# A helical minibinder against a WbuC-family cupin

The target is a cupin fold metalloprotein of the WbuC family from a Poribacteria bacterium, or possibly one domain of it.

Target sequence: MKNIESINLEVYVTREKICNISRAEIDFLKGKVNQTERKRIRLCTHKHLEDKLHEMFIVLSKETYIRPHKHVNRIESLHVIEGKARAVFFDEIGNIVQVVPLGDLNSESQFYCRIDEAIYHTILVDSEYFVFHESVEGPFCKSNTIFSSWSPDESDCMSTQEYICNLSRAVHLLK

Starting binder sequence: QEKSERKFIRQMLLRILRNIFFYLLEIEAKTDNPEDKKRLEAMMRIILQLQAILNQMNKEDEQ

Co-folded model of the target and the binder:
């Protein structure tokens, strides 16, 4: 892909000062996502960790596990580009407090979500692929992301599958 | 101090409700009788509603 460069299997970057992204870039990343260990890819359009504005395009597959997490002192937002998912928000001990159905602008679901507080959340992917743009306040600080203690580590494949299944069941019952 | 004590008690209740929810989910998965499954699902919905109420009360105390 001419205008994006791979840093590793999960991370791509842009090199141009004026950055343009089209369906071609998205389709390329979708073709790669299932080859990654974690079933997710991000294309970062910001140039440095010190940048004040971090922006990325993220591709998830239906099998992707996003460990529930929260950001302290960082505002983030997302815009759906393709697919369907549910954003799930939790209290401090892992109980569901809100579920937001996500879909593109042509769907009946929400295409935009802004998180302006430190609240545990995850994404449950419902379509084969889920693609969104994410904006996050920079600079990047690793310590500002806190993973929930009540959810499995990404490395435990059996526990993550069980957790996703149980969570999806709980979300279904809230309907 | 009273707000801190109420929040502590509600957090303990939220933990208990979470444990009950997961036990009900486990029981429901092993249940074959359709009517019993519906009753267990109704119980799980009530647990979720109780959690929502407790979380709302904590949120109001923070205002």
């Amino acid at each position: 892909m001419k205008n994006i460069e791979s840093i590793n299997l999960e991370v791509y970057v842009t090199r141009e000062k004026i950055c343009n992204i089209s369906r071609a870039e998205i389709d390329f990343l979708k073709g790669k996502v299932n080859q990654t260990e974690r079933k997710r890819i991000r294309l970062c359009t910001h140039k440095h960790l010190e940048d004040k504005l971090h922006e990325m395009f993220i591709v998830l597959s239906k099998e992707t596990y996003i460990r529930p997490h929260k950001h302290v002192n960082r505002i983030e937002s997302l815009h759906v580009i393709e697919g369907k998912a549910r954003a799930v928000f939790f209290d401090e001990i892992g109980n569901i407090v809100q579920v937001v159905p996500l879909g593109d602008l042509n769907s009946e679901s929400q295409f935009y979500c802004r998180i302006d507080e430190a609240i545990y959340h995850t994404i449950l992917v419902d379509s084969e692929y889920f693609v969104f743009h994410e904006s996050v306040e920079g600079p990047f600080c690793k310590s500002n992301t806190i993973f929930s203690s009540w959810s499995p580590d990404e490395s435990d494949c059996m526990s993550t599958q069980e957790y996703i299944c149980n969570l999806s069941r709980a979300v279904h019952l809230l309907k | 101090q009273e707000k801190s004590e109420r929040k502590f008690i509600r957090q303990m209740l939220l933990r208990i409700l979470r444990n009950i929810f997961f036990y009900l989910l486990e029981i429901e998965a092993k249940t074959d009788n359709p009517e019993d499954k519906k009753r267990l699902e109704a119980m799980m919905r009530i647990i979720l509603q109780l959690q929502a109420i407790l979380n709302q009360m904590n949120k109001e105390d923070e205002q």

The site combines the target's loop from Asp91 to Ile96, the adjoining strand residue Val97, nearby Trp150, and a helical stretch from Glu162 to Leu174, followed by Lys175. The binder has 63 residues and two helices, so any residue numbered above 63 is the target's. Every replacement is made in the binder, on the best design so far, and judged against that design.

All structures and binding effects described here are computed predictions, not measurements.

## The binder's two helices

The variant combining arginine 45 to glutamine with asparagine 55 to glycine, both in the second helix, is predicted to bind worse. Neither it nor the starting design has a reliable placement on the target, so contacts cannot explain the difference.

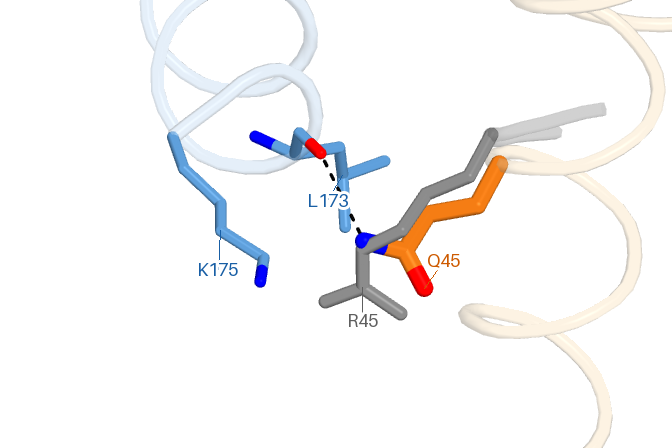
Arginine 45 to glutamine near Leu173 and Lys175, with the old side chain gray, the new one orange and the target's residues blue. In every panel, a dashed line is a polar contact in that particular model; only those that persist from model to model count as bonds in the text.

If asparagine 55 is changed to lysine, predicted affinity falls. This puts a long, positive side chain in place of a short, neutral one, but the binder's position remains uncertain and the cause unclear.

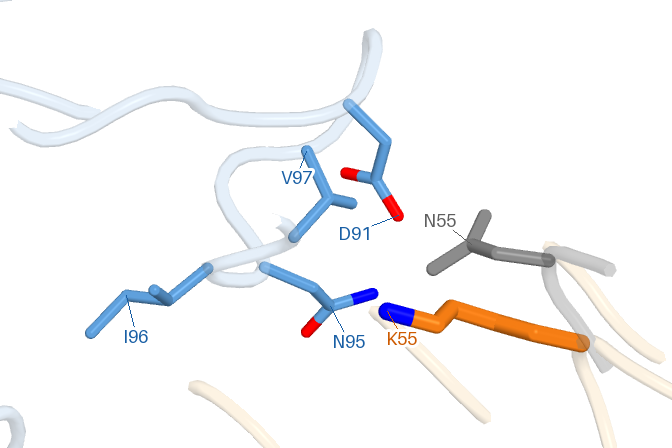
Asparagine 55 to lysine, with the target's Asp91, Asn95, Ile96 and Val97.

The variant with glutamate 28 to leucine in the first helix, plus arginine 45 to lysine and glutamine 51 to leucine in the second, looks computationally like a worse binder. It has no dependable pose either, and no single replacement can be blamed.

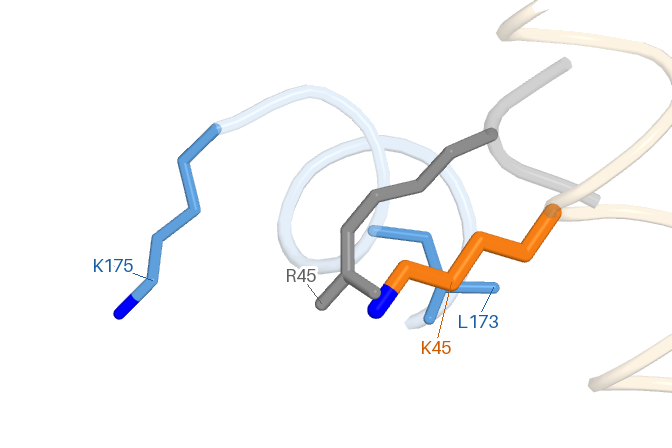
Arginine 45 to lysine, with the target's Leu173 and Lys175.

The arginine 15 to methionine variant shows roughly unchanged predicted binding. Removing this charge from the first helix leaves the pose unresolved, and the starting design stays in place.

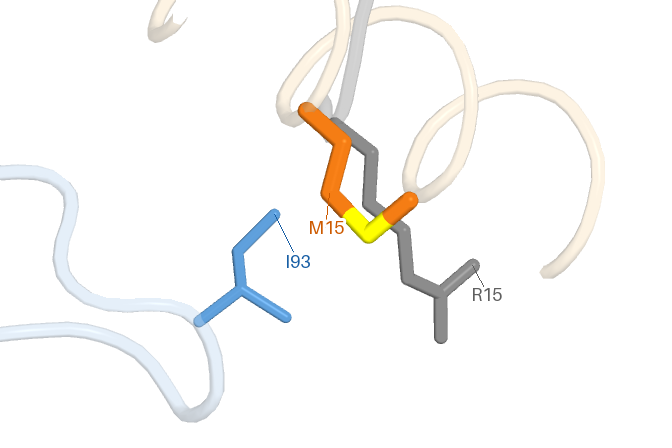
Arginine 15 to methionine, with the target's Ile93.

The asparagine 55 to glutamine variant is predicted to bind far better. The binder now takes a defined position, with Gln55 hydrogen bonding to the target's Asp91 and the backbone of Ile96 while resting against Val97. Glutamine has the same amide as asparagine but is one carbon longer, which probably brings these partners within reach. Lysine has length too, but cannot both donate and accept hydrogen bonds. Gln55 is carried forward.

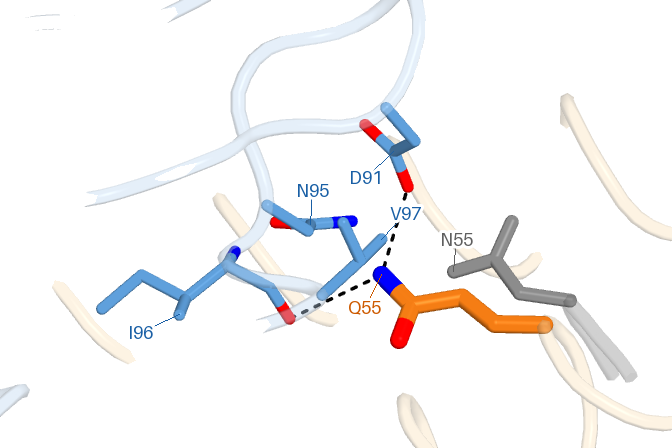
Asparagine 55 to glutamine, with the target's Asp91, Asn95, Ile96 and Val97.

## Around the target's Arg169 and Leu173

If glutamate 28 is changed to aspartate, affinity is expected to decrease. The salt bridge to the target's Arg169 survives, but the binder's Leu14 loses its packing against Ile93. Perhaps the shorter acid holds the bridge only by shifting the first helix.

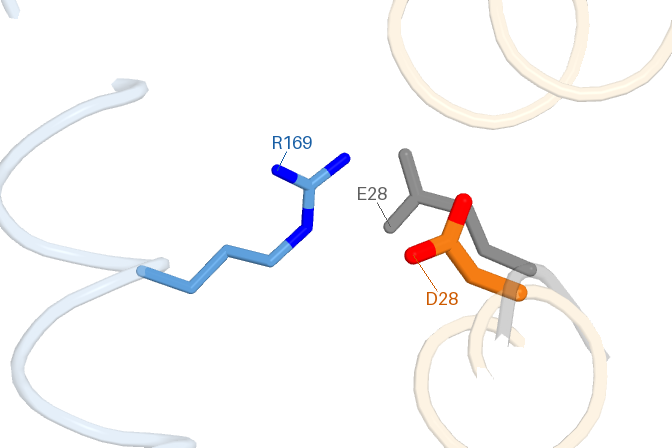
Glutamate 28 to aspartate, with the target's Arg169.

The arginine 45 to valine variant looks like a worse binder in the prediction. Arg45 lies against the target's Leu173 and hydrogen bonds to its backbone. Valine keeps the packing but has no side-chain donor, which may account for the loss.

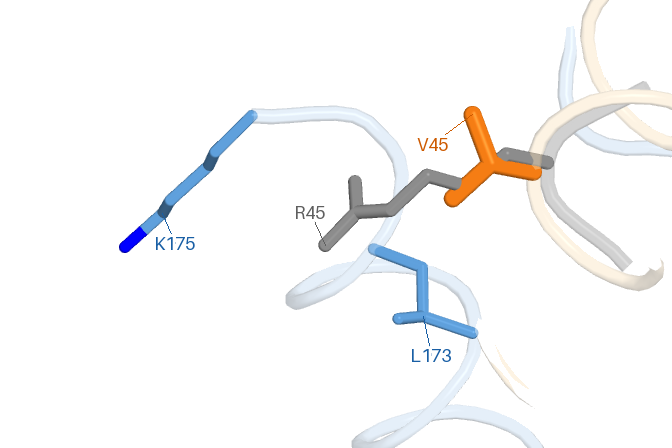
Arginine 45 to valine, with the target's Leu173 and Lys175.

The glutamate 41 to tryptophan variant shows much poorer predicted binding. From the second helix, Glu41 forms its own salt bridge with Arg169 and packs against Leu173. With a bulky, uncharged ring here, the binder can no longer be placed reliably.

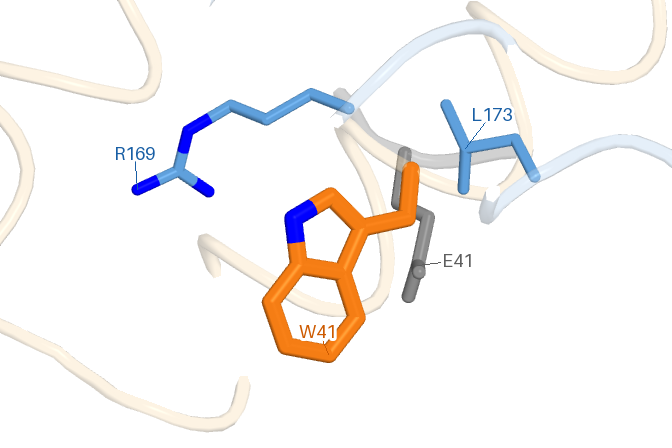
Glutamate 41 to tryptophan, with the target's Arg169 and Leu173.

The glutamate 41 to isoleucine variant is computed to bind worse. Isoleucine gives up the salt bridge and only grazes Leu173. Since both hydrophobic residues fall short, the negative charge seems important.

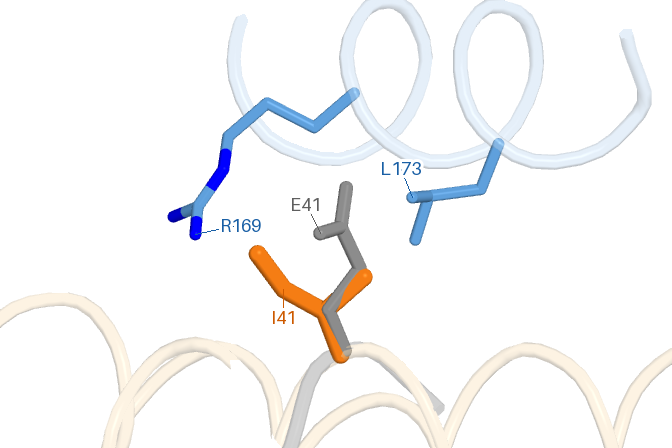
Glutamate 41 to isoleucine, with the target's Arg169 and Leu173.

If glutamate 28 is changed to glutamine, predicted affinity drops sharply. Glutamine has nearly the same shape but cannot form the salt bridge to Arg169, and the pose becomes uncertain. This points to charge as a key property here. Gln55 remains the only replacement retained.

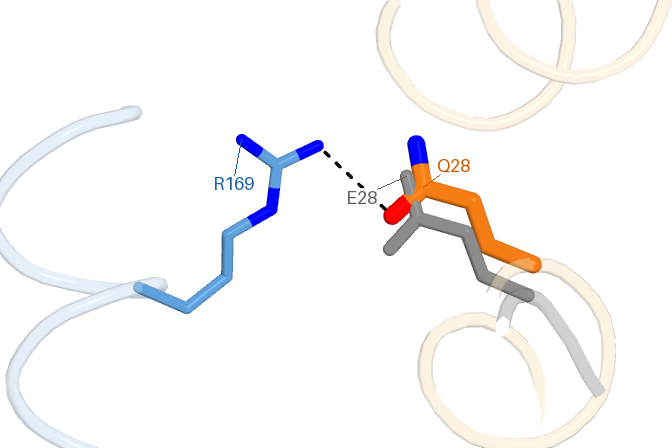
Glutamate 28 to glutamine, with the target's Arg169.

## The loop around the target's Asn95

The arginine 18 to histidine variant looks computationally like a better binder. Arg18, in the first helix, hydrogen bonds to the backbones of the target's Ile93 and Trp150 and touches Asn95. Histidine trades those bonds for one to Asn95 and packs along Ile93, Gly94 and Asn95. Its compact ring may fit the loop more closely than a long, flexible chain. His18 is kept.

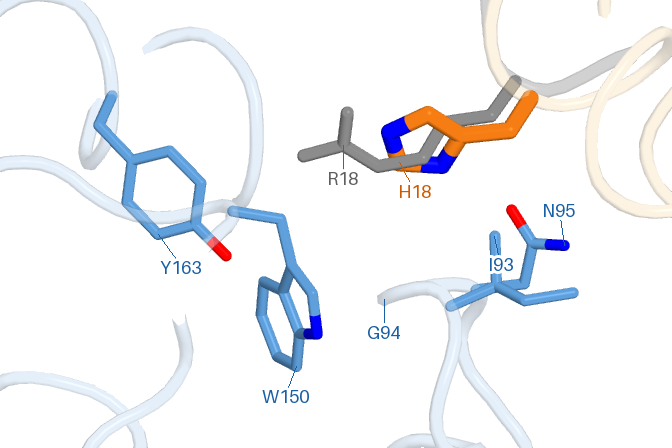
Arginine 18 to histidine, with the target's Ile93, Gly94, Asn95, Trp150 and Tyr163.

The glutamine 51 to valine variant shows better predicted binding. Gln51 both packs against Asn95 and hydrogen bonds to it, whereas valine only packs. The contacts do not explain the gain, though an exposed hydrogen bond can be worth little when water competes for it. Val51 joins the best design so far.

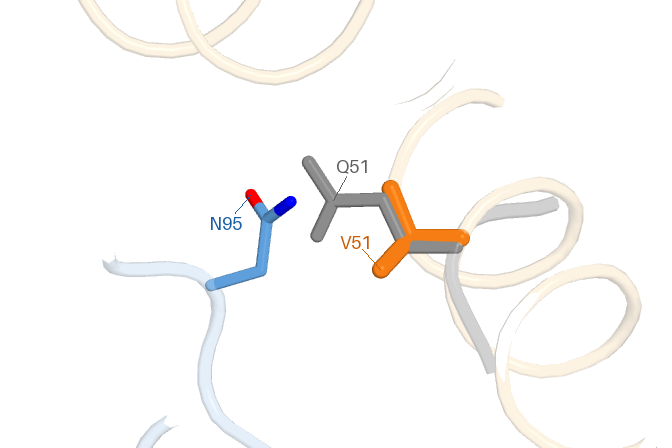
Glutamine 51 to valine, with the target's Asn95.

## Along the target's helix

The methionine 44 to tryptophan variant is predicted to bind far worse. Met44 packs against the target's Leu173, and with tryptophan the binder has no trustworthy pose. A flexible methionine can probably fit a space that a large, rigid ring cannot.

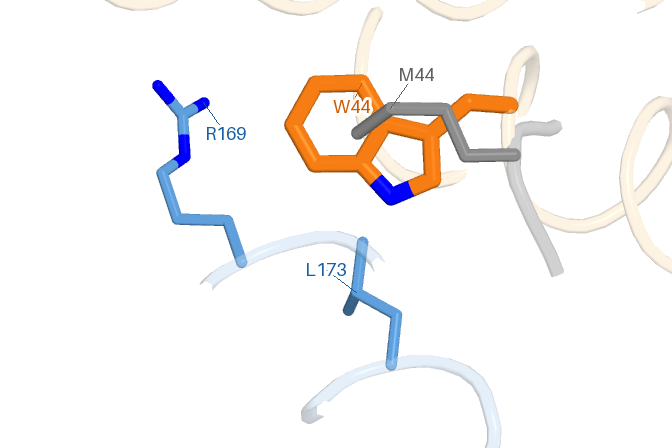
Methionine 44 to tryptophan, with the target's Arg169 and Leu173.

If arginine 45 is changed to tryptophan, affinity is expected to fall steeply. The hydrogen bond to the backbone of Leu173 disappears, as it does with valine, and the ring hardly reaches that residue. Losing most of the packing as well may explain the larger cost.

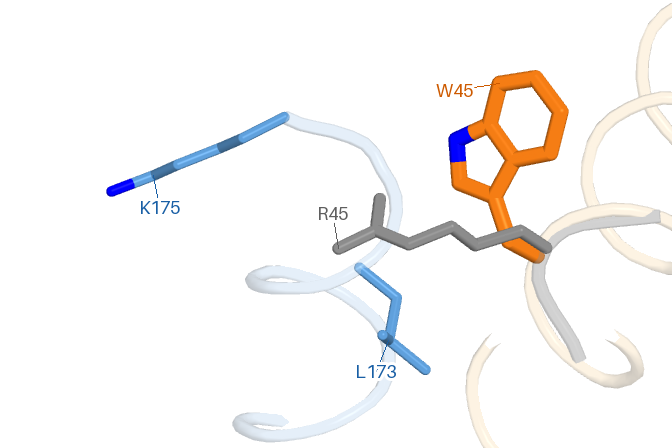
Arginine 45 to tryptophan, with the target's Leu173 and Lys175.

The variant pairing phenylalanine 21 to glycine with glutamate 28 to proline looks like a far worse binder in the prediction. It removes the ring that packs on the target's Ala170 and Leu173, along with an acid that pairs with Arg169, and no reliable pose remains. Glycine and proline also tend to destabilize helices. The effects of the two replacements cannot be separated.

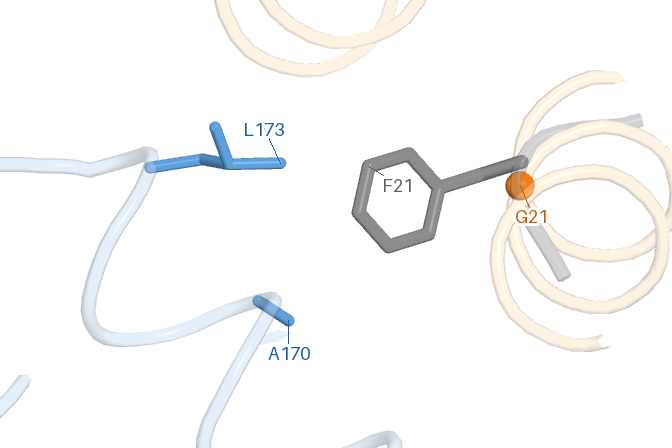
Phenylalanine 21 to glycine, with the variant laid onto the earlier design's pose beside the target's Ala170 and Leu173.

The glutamate 28 to isoleucine variant shows much poorer predicted binding. Isoleucine makes only glancing contact with Arg169, and the binder's Arg45 loses its hydrogen bond to Leu173. As with glutamine, removing the charge seems to unsettle the wider interface, so Glu28 stays.

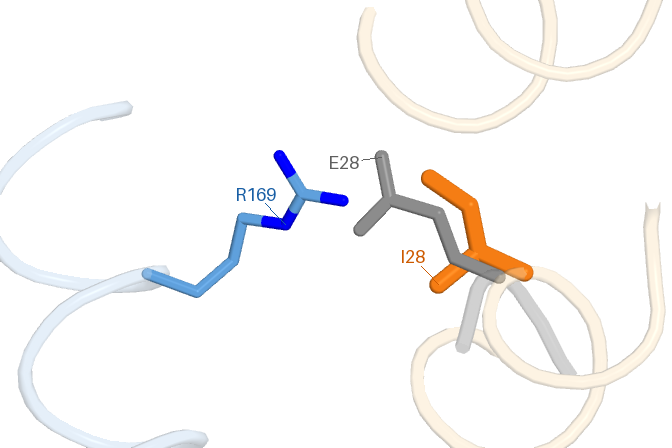
Glutamate 28 to isoleucine, with the target's Arg169.

The variant combining phenylalanine 21 to isoleucine with phenylalanine 22 to tryptophan is predicted to bind better. Ile21 gives up the packing on Ala170 and Leu173 and has no lasting target contact, and the binder's His18 loses its hydrogen bond to Asn95. However, where Phe22 packs only on Asn166, Trp22 also covers Tyr163 and Leu167. That broader surface plausibly outweighs the losses, although neither replacement is tested alone. Both are carried forward.

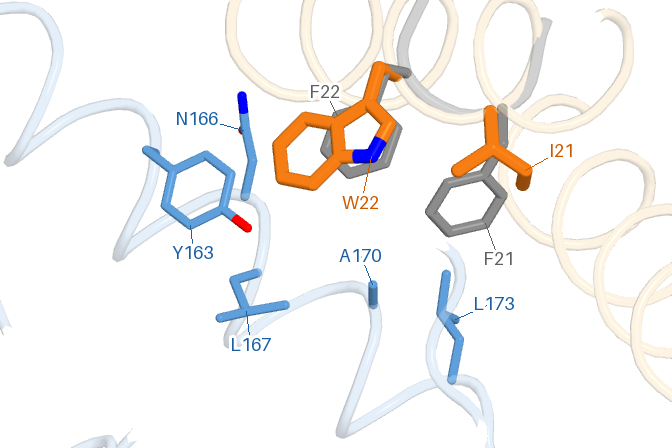
Phenylalanine 22 to tryptophan and phenylalanine 21 to isoleucine, with the target's Tyr163, Asn166, Leu167, Ala170 and Leu173.

If methionine 12 is changed to phenylalanine, glutamate 26 to aspartate and alanine 29 to arginine, predicted affinity increases. Position 12 makes no steady target contact with either residue. Glu26 only brushes Asn166, while the shorter Asp26 hydrogen bonds to it. Arg29 reaches farther than alanine, packing on Glu162 and Cys165 and also hydrogen bonding to Asn166. These new contacts may explain the gain, but the credit belongs to the group, and all three replacements are kept.

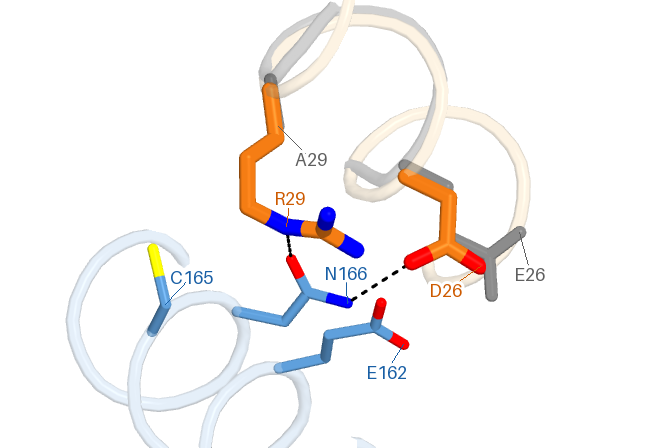
Alanine 29 to arginine and glutamate 26 to aspartate, with the target's Glu162, Cys165 and Asn166.

## What the target wants from a binder

That variant is the best design overall. It has a confidently modelled interface and is predicted to bind far better than the start. It carries the new residues Phe12, His18, Ile21, Trp22, Asp26, Arg29, Val51 and Gln55.

Final binder sequence: QEKSERKFIRQFLLRILHNIIWYLLDIERKTDNPEDKKRLEAMMRIILQLVAILQQMNKEDEQ

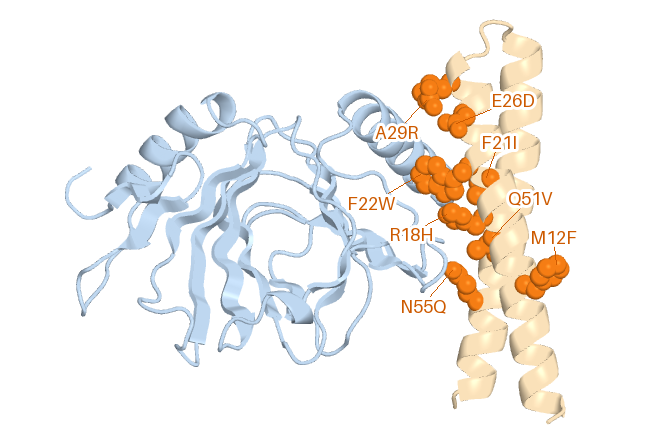
The whole final complex, with the target pale blue, the binder pale orange and the side chains that differ from the start as orange spheres.

At the target's loop and strand, the predictions favor glutamine at binder position 55, long enough to offer its amide to Asp91 and the Ile96 backbone. They also favor compact side chains against Asn95, namely His18 and Val51, while the binder's Leu14 and Arg15 cover Ile93.

At the target's helix, they favor glutamates at positions 28 and 41 to pair with Arg169, flexible Met44 against Leu173, and Arg45 to bond with that residue's backbone. The binder's Leu25 and Leu48 add packing along this helix. Trp22 across Tyr163 and Leu167, and polar Asp26 and Arg29 around Asn166, are favored too, though only as parts of combined replacements.

The predictions argue against neutralizing either glutamate, shortening Glu28, or giving up the hydrogen bond from Arg45. They also disfavor tryptophan at positions 41, 44 and 45, where the surface around Leu173 appears to suit slender, flexible side chains.